Designing a minibinder against an actinomycete carrier domain-containing protein

The target was a carrier domain-containing protein from Actinomycetes, possibly just one domain of it.

Target sequence: MSAPVASAAAVTVADRVRVALRLQFGALVDPVGADDLLSDALGDRYDSLAALECVCRIESTFGIEVDFVEHDIRHHFSTLRLIAEFVAERLEDLAVLGGATDS

Starting binder sequence: DSEEEALKEILKRLKEHPDPQSEFLKDLVIIRMYMMIMEGGEEEEEFDEEIKEYMAKLAKMDPERLKKLAKKADKVIEYLMKQ

Computed backbone of the complex, before any changes:
């Protein structure tokens, strides 16, 4: 429901997030809706260690670094949509800071 | 050593003050302690059964990913030690 979901960049992020989680959880991710709690949808397969592994995969996939002190990672990694929004915000922040000096 | 005792104190504090973040932070502390064991520092028999089971899961993880997580844990532990 965020405004950037319809953009090509936001769609690409969401698709790439789903691919990354599919590498970790296989076909079990395929029926998971964007707003479904991953802990509910995947059950015991999405414990806290799996969430930490997921963070590492997302960092590698998008070239970002997640700060565990600054961000409530448990919340941001609770659904596919929240992961995608978190990643998009991190990438947007980097682009804004870098783009501000283009003039 | 003093790092081992500090980690055990942090674990105790996290168990006594549960919140949505506490389980995540507890996991990171256990990961750091596991890496100390792997480097020959700490005896596993001092841990309760729940922690030993968690460490058994860590033993199955890709060692390079585990090292990456342990480095991330360092920042969190440093923050917790200053509170």
């Amino acid at each position: 429901m965020s405004a950037p979901v319809a953009s090509a960049a936001a769609v690409t992020v969401a698709d790439r997030v789903r691919v990354a989680l599919r590498l970790q959880f296989g076909a079990l991710v395929d029926p998971v809706g964007a707003d479904d709690l991953l802990s509910d949808a995947l059950g015991d397969r999405y414990d806290s260690l799996a969430a930490l592994e997921c963070v590492c995969r997302i960092e590698s996939t998008f070239g970002i670094e997640v700060d565990f002190v600054e961000h409530d990672i448990r919340h941001h990694f609770s659904t596919l949509r929240l992961i995608a929004e978190f990643v998009a915000e991190r990438l947007e922040d980097l682009a804004v800071l870098g783009g501000a000096t283009d003039s | 050593d003093s790092e081992e005792e500090a980690l055990k104190e942090i674990l105790k504090r996290l168990k006594e003050h549960p919140d949505p973040q506490s389980e995540f932070l507890k996991d990171l502390v256990i990961i750091r302690m596991y890496m100390m064991i792997m480097e020959g520092g700490e005896e596993e028999e001092e841990f309760d059964e729940e922690i030993k089971e968690y460490m058994a899961k860590l033993a199955k993880m890709d060692p390079e990913r585990l090292k990456k997580l342990a480095k991330k844990a360092d920042k969190v532990i440093e923050y917790l030690m200053k509170q």

All structures and binding effects here were model predictions, so experiments might show something different.

Round 1 changed lysine 57 to arginine in the binder's third helix. Against the starting design, the variant was predicted to bind about the same. Both positively charged side chains formed a salt bridge with the target's Asp47, and arginine also leaned on the target's Leu49. That extra contact brought no clear benefit, and lysine stayed.

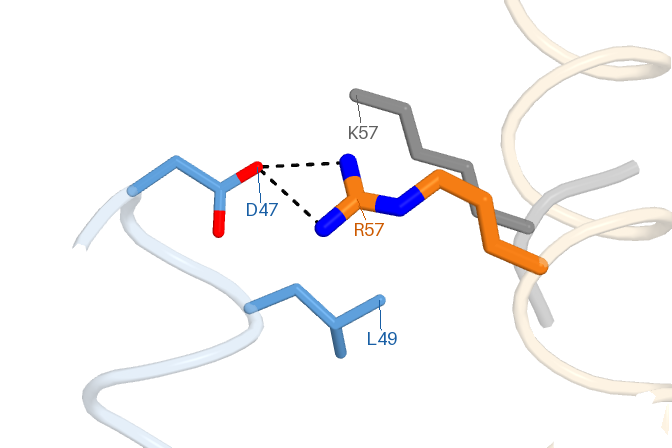
Lysine 57 to arginine near the target's Asp47 and Leu49, with the old side chain gray, the new one orange and target residues blue. Dashes in these pictures mark polar contacts in a single prediction; a bond that most other predictions lack is treated as absent in the text.

Round 2 changed phenylalanine 24 to tyrosine in the second helix and leucine 69 to asparagine in the fourth. As far as predicted binding went, the pair was highly detrimental, and it was dropped. Phe24 had nestled among the target's Leu52, Phe68, Ile73 and Arg74, while Leu69 lay against its Leu52 and Cys56. The variant could not be placed reliably on the target. Both replacements brought polar groups to largely oily surfaces, a plausible cost, though neither could be blamed alone.

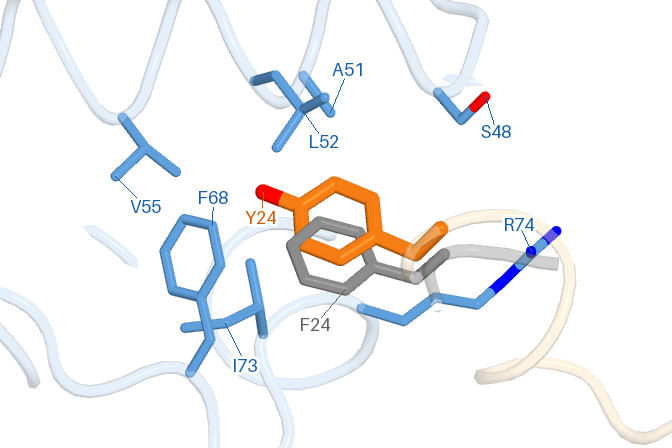
Phenylalanine 24 to tyrosine among target residues including Leu52, Phe68, Ile73 and Arg74.

Round 3 changed leucine 25 to methionine in the second helix and tyrosine 54 to leucine in the third. In simulations of the complex, the variant was predicted to bind more favorably than the starting design, and it became the best design so far. Met25 grazed the target's Phe68 and Val69, where leucine had made no lasting contact. Leu54 took over tyrosine's contact with the target's Leu49. The binder's Lys57 now reached Leu49 too, and its Lys68 met the target's Cys56. A snugger hydrophobic fit may have helped, but the credit could not be divided.

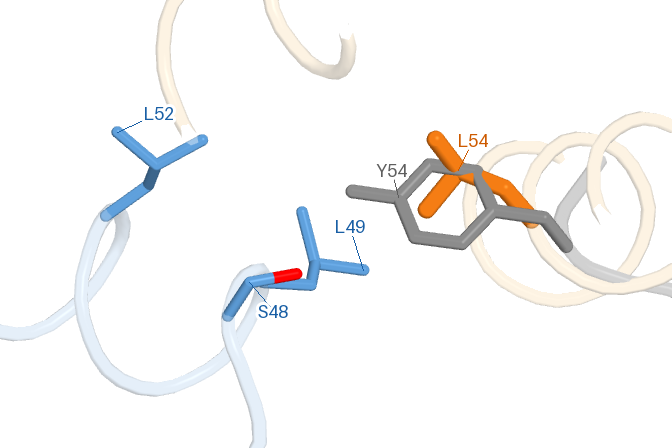
Tyrosine 54 to leucine beside the target's Ser48, Leu49 and Leu52.

Round 4 changed glutamate 23 to tryptophan, phenylalanine 24 to serine, lysine 72 to histidine and lysine 75 to valine. The predicted outcome, relative to the best design so far, was a large loss, and none was kept. No dependable binding arrangement emerged. Glu23 had only skimmed the target, but serine was too small to fill Phe24's hydrophobic site. The fourth helix also gave up the charges that had paired Lys72 with the target's Glu59 and Lys75 with its Glu65. Several of these changes could have contributed.

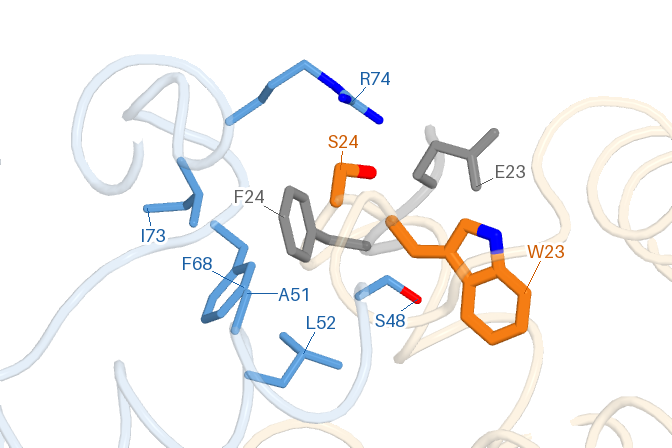
Phenylalanine 24 to serine and glutamate 23 to tryptophan, overlaid on the earlier design's pose near the target's Leu52, Phe68, Ile73 and Arg74.

Round 5 changed glutamine 21 to tyrosine in the second helix and lysine 72 to arginine. On a first look, the pair seemed to hurt predicted binding, and it was discarded. Gln21 had hydrogen-bonded to the target's backbone at Phe68, His71 and Ile73, whereas tyrosine held only Phe68. Arg72 kept the salt bridge to the target's Glu59 and added one to Glu65, but lost the bond to Val66's backbone. The binder's Lys68 also let go of Cys56 and Glu59. The new charge pair apparently could not make up for these losses.

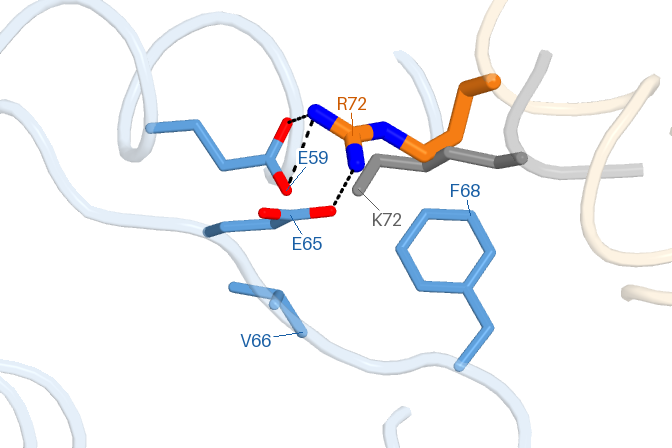
Lysine 72 to arginine beside the target's Glu59, Glu65, Val66 and Phe68.

Round 6 changed arginine 65 to glutamine in the fourth helix. The variant and the best design so far were predicted to bind about equally, so arginine stayed. It had rested on the target's Glu53, but close to the like charge of the target's Arg57. Glutamine removed that repulsion yet only brushed Glu53, Cys56 and Arg57, so the effects may have cancelled.

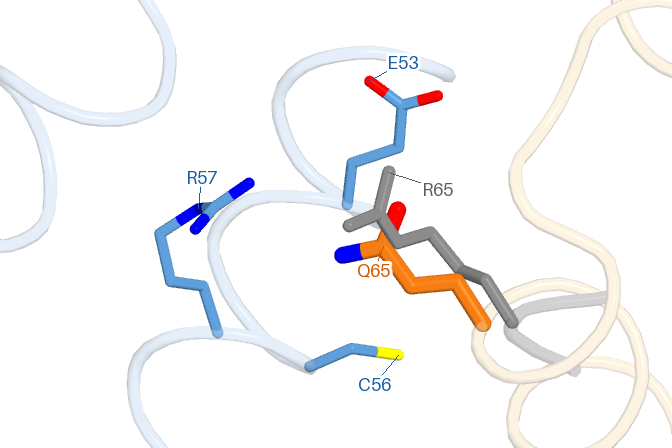
Arginine 65 to glutamine near the target's Glu53, Cys56 and Arg57.

Round 7 changed glutamine 21 to asparagine and lysine 72 to histidine. For modelled binding, the pair was beneficial, and both were carried forward. The shorter Asn21 kept glutamine's hydrogen bonds to the target's backbone and added one at Arg74, suggesting that its amide suited this stretch. His72 exchanged the salt bridge with the target's Glu59 for a hydrogen bond and settled against Glu59, Val66 and Phe68. Its own share of the gain was unknown, but histidine was evidently acceptable here and probably had not caused the loss in round 4 by itself.

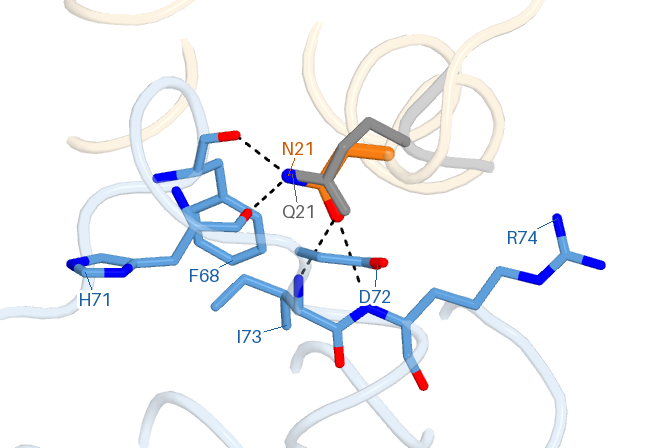
Glutamine 21 to asparagine beside the target's Phe68, His71, Asp72, Ile73 and Arg74.

Round 8 changed phenylalanine 24 to methionine, methionine 61 to phenylalanine, lysine 68 to arginine and valine 76 to proline. Once simulated with the target, the variant was expected to bind less favorably than the best design so far, and it was set aside. Met24 kept most of the ring's neighbors but lost the target's Ser48. Phe61, in a loop, kept the target's Leu49 but lost Glu53. Arg68 gave up a hydrogen bond to the target's Ser60 and scarcely reached Cys56. Pro76 touched the target only lightly, as valine had, but may have strained the fourth helix, since proline lacks the backbone hydrogen a helix needs.

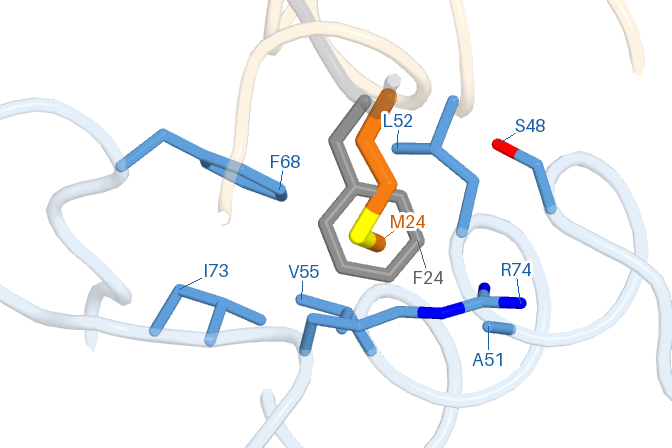
Phenylalanine 24 to methionine among target residues including Ser48, Leu52, Phe68 and Ile73.

Round 9 changed aspartate 27 to glutamine in the second helix and leucine 69 to phenylalanine. Compared with the best design so far, the predicted result was a loss, and both were dropped. Asp27 had hydrogen-bonded to the target's Ser48 and the backbone of Leu49, and glutamine made neither bond. Phe69 spread beyond the target's Leu52 and Cys56 onto Leu49 and Glu53, while the binder's Leu58 lost Leu49. The missing hydrogen bonds, crowding by the ring, or both could have been responsible.

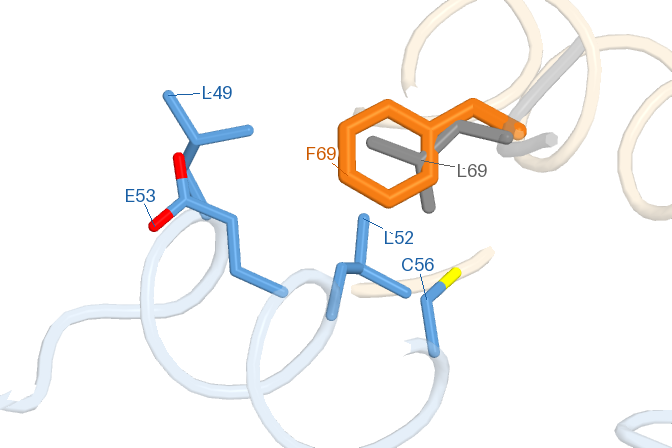
Leucine 69 to phenylalanine against the target's Leu49, Leu52, Glu53 and Cys56.

Round 10 changed leucine 28 to threonine in the second helix. At a glance, this appeared to weaken predicted binding, so leucine stayed. It had reached the target's Leu52 and Phe68, whereas the shorter, more polar threonine reached only Leu52. Other contacts shifted, and a new salt bridge between the binder's Lys71 and the target's Glu59 did not rescue the variant. This hydrophobic patch probably needed the larger nonpolar side chain.

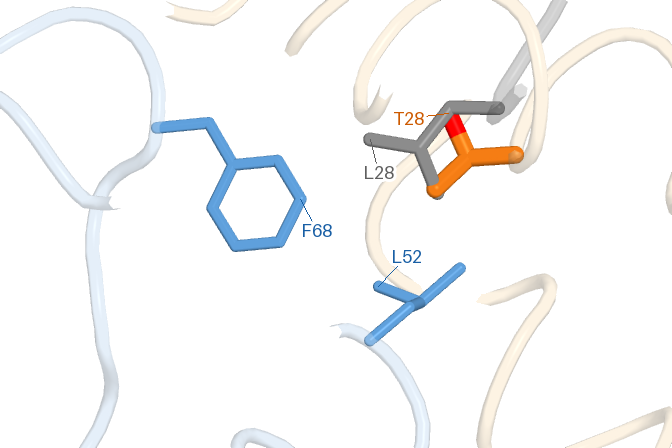
Leucine 28 to threonine near the target's Leu52 and Phe68.

Round 11 changed aspartate 1 to serine, arginine 32 to valine, lysine 57 to arginine and arginine 65 to threonine. This variant was predicted to bind tighter than the best design so far and replaced it. Positions 1 and 32 had no stable target contact before or after. Arg57 preserved lysine's contacts with the target's Asp47 and Leu49. Thr65 still touched the target's Glu53, giving up a salt bridge there but avoiding repulsion from the target's Arg57. The binder's Asp27 gained contact with Leu49, while Asn21 lost bonds to the target's backbone. Since arginine at 57 and removing the charge at 65 had each been neutral earlier, the contacts did not clearly explain the gain.

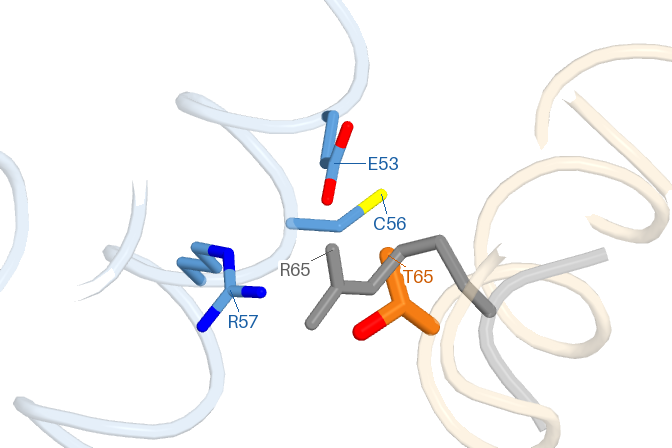
Arginine 65 to threonine near the target's Glu53, Cys56 and Arg57.

Round 12 changed arginine 57 to phenylalanine, lysine 68 to arginine, leucine 69 to phenylalanine and lysine 75 to tyrosine. In terms of computed binding, the set was severely detrimental, and it was discarded. The variant had no trustworthy position on the target. The aromatic rings at 57 and 75 could not reproduce the salt bridges to the target's Asp47 and Glu65, and larger side chains at 68 and 69 may have crowded its Cys56.

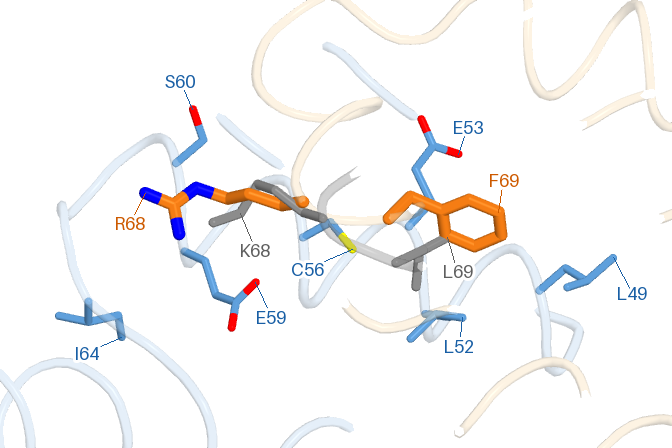
Lysine 68 to arginine and leucine 69 to phenylalanine near the target's Leu52, Cys56 and Glu59.

Round 13 changed arginine 57 to isoleucine and histidine 72 to tyrosine. In simulations, the variant was predicted to bind far less favorably than the best design so far, and it was not kept. Its placement was too uncertain to read new contacts from. Isoleucine had no charge to offer the target's Asp47, and tyrosine may have been too long for histidine's niche among the target's Glu59, Val66 and Phe68.

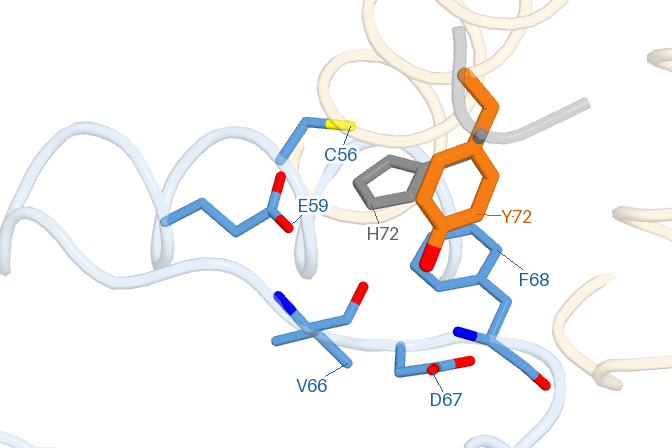
Histidine 72 to tyrosine, overlaid on the earlier design's pose near the target's Glu59, Val66 and Phe68.

Round 14 changed leucine 69 to isoleucine and lysine 75 to glutamine. The predicted outcome against the best design so far was a loss, and neither was retained. Ile69 kept the target's Leu52 and Cys56 and added Glu53. Gln75 lost the salt bridge to the target's Glu65 and only glanced off Val69. That charge pair was the more obvious casualty, though isoleucine's different branching could also have mattered.

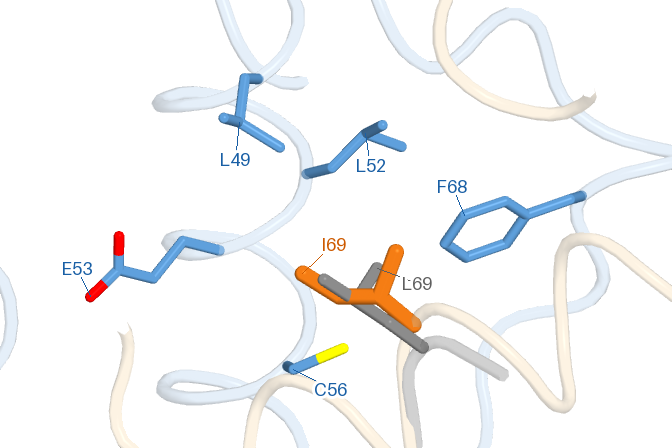
Leucine 69 to isoleucine near the target's Leu52, Glu53 and Cys56.

Round 15 changed serine 2 to valine in the first helix. On a quick reading, this looked neutral for predicted binding, and serine stayed. Neither side chain engaged the target, which fit the result. The binder's Asp27 lost its packing against the target's Leu49 at no evident cost.

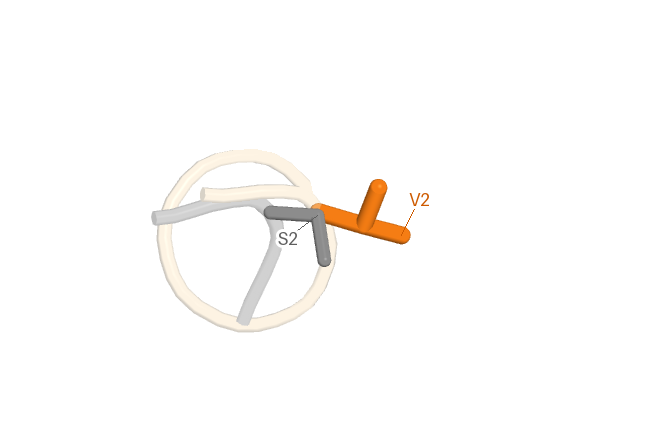
Serine 2 to valine, with no target residue close enough to draw.

Round 16 changed glutamate 23 to leucine and arginine 57 to tyrosine. Versus the best design so far, the variant was predicted to bind much more weakly, and it was dropped. No convincing complex emerged. Glu23 had made only fleeting contact with the target's Ser48, so suspicion fell on losing the salt bridge to its Asp47. Every variant with an uncharged residue at binder position 57 had fared this poorly, although each carried other replacements.

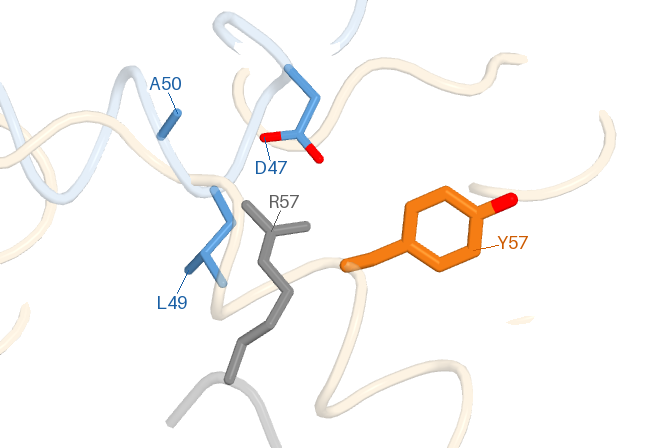
Arginine 57 to tyrosine, overlaid on the earlier design's pose near the target's Asp47, Leu49 and Ala50.

Round 17 changed lysine 68 to glutamine in the fourth helix. As far as predicted binding went, the replacement was beneficial, and it was kept. Lysine had lain against the target's Cys56 and formed a salt bridge with Glu59. Glutamine stayed against Cys56 and hydrogen-bonded to both its backbone and Glu59. The binder's Pro20 also met the target's Asp72, and Asn21 bonded to the target's backbone at Phe68 and His71. A well-placed neutral amide apparently served better here than a long charged side chain.

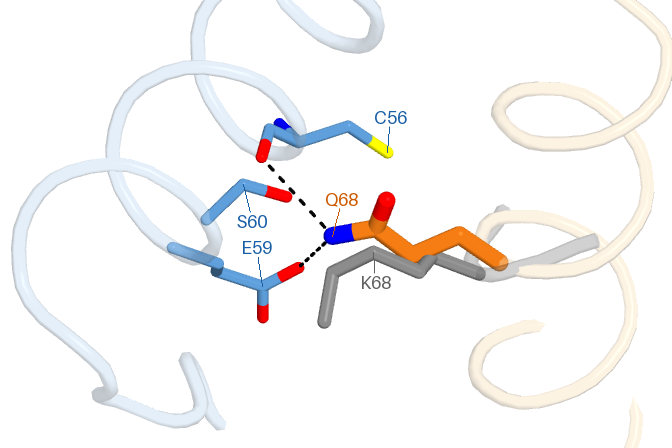
Lysine 68 to glutamine beside the target's Cys56, Glu59 and Ser60.

That variant was the best overall and was predicted to bind far better than the starting design, with a confidently modelled interface. It carried the replacements from rounds 3, 7, 11 and 17.

Final binder sequence: SSEEEALKEILKRLKEHPDPNSEFMKDLVIIVMYMMIMEGGEEEEEFDEEIKELMARLAKMDPETLKQLAKHADKVIEYLMKQ

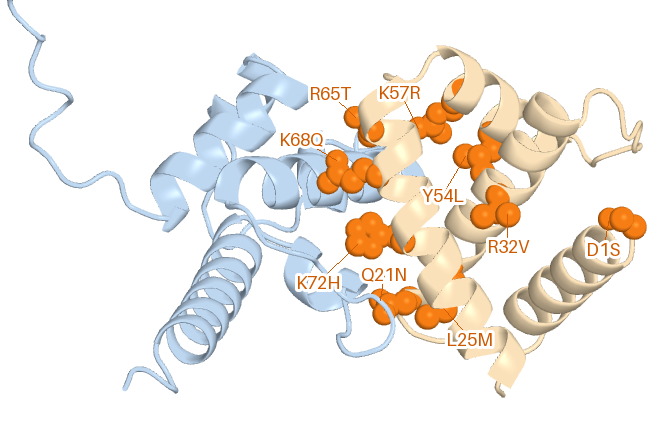
The whole final complex, with the target pale blue, the binder pale orange and side chains that differ from the start as orange spheres.

The predictions favored a binder that covered the target's hydrophobic surface with closely fitting nonpolar side chains. Binder Phe24 sat among the target's Ala51, Leu52, Phe68 and Ile73, with Leu28 on Leu52 and Leu69 on Leu52 and Cys56. Binder Leu54, Leu58 and Met61 gathered around the target's Leu49, and Tyr79 rested on its Val69.

Around that core, the predictions favored positive charges at binder positions 57 and 75, facing the target's Asp47 and Glu65. They also favored compact hydrogen-bonding side chains: Asn21 for the target's backbone from Phe68 to Arg74, Asp27 for Ser48, Gln68 for Cys56 and Glu59, and His72 for Glu59 and Val66. Position 65 needed no charge.

The predictions argued against shrinking Leu28 to threonine. With less certainty, because the replacements came in groups, they argued against substituting Phe24, Asp27 or Leu69, removing the charge at 57 or 75, putting bulkier residues at 21, 68 or 72, and placing proline in the fourth helix.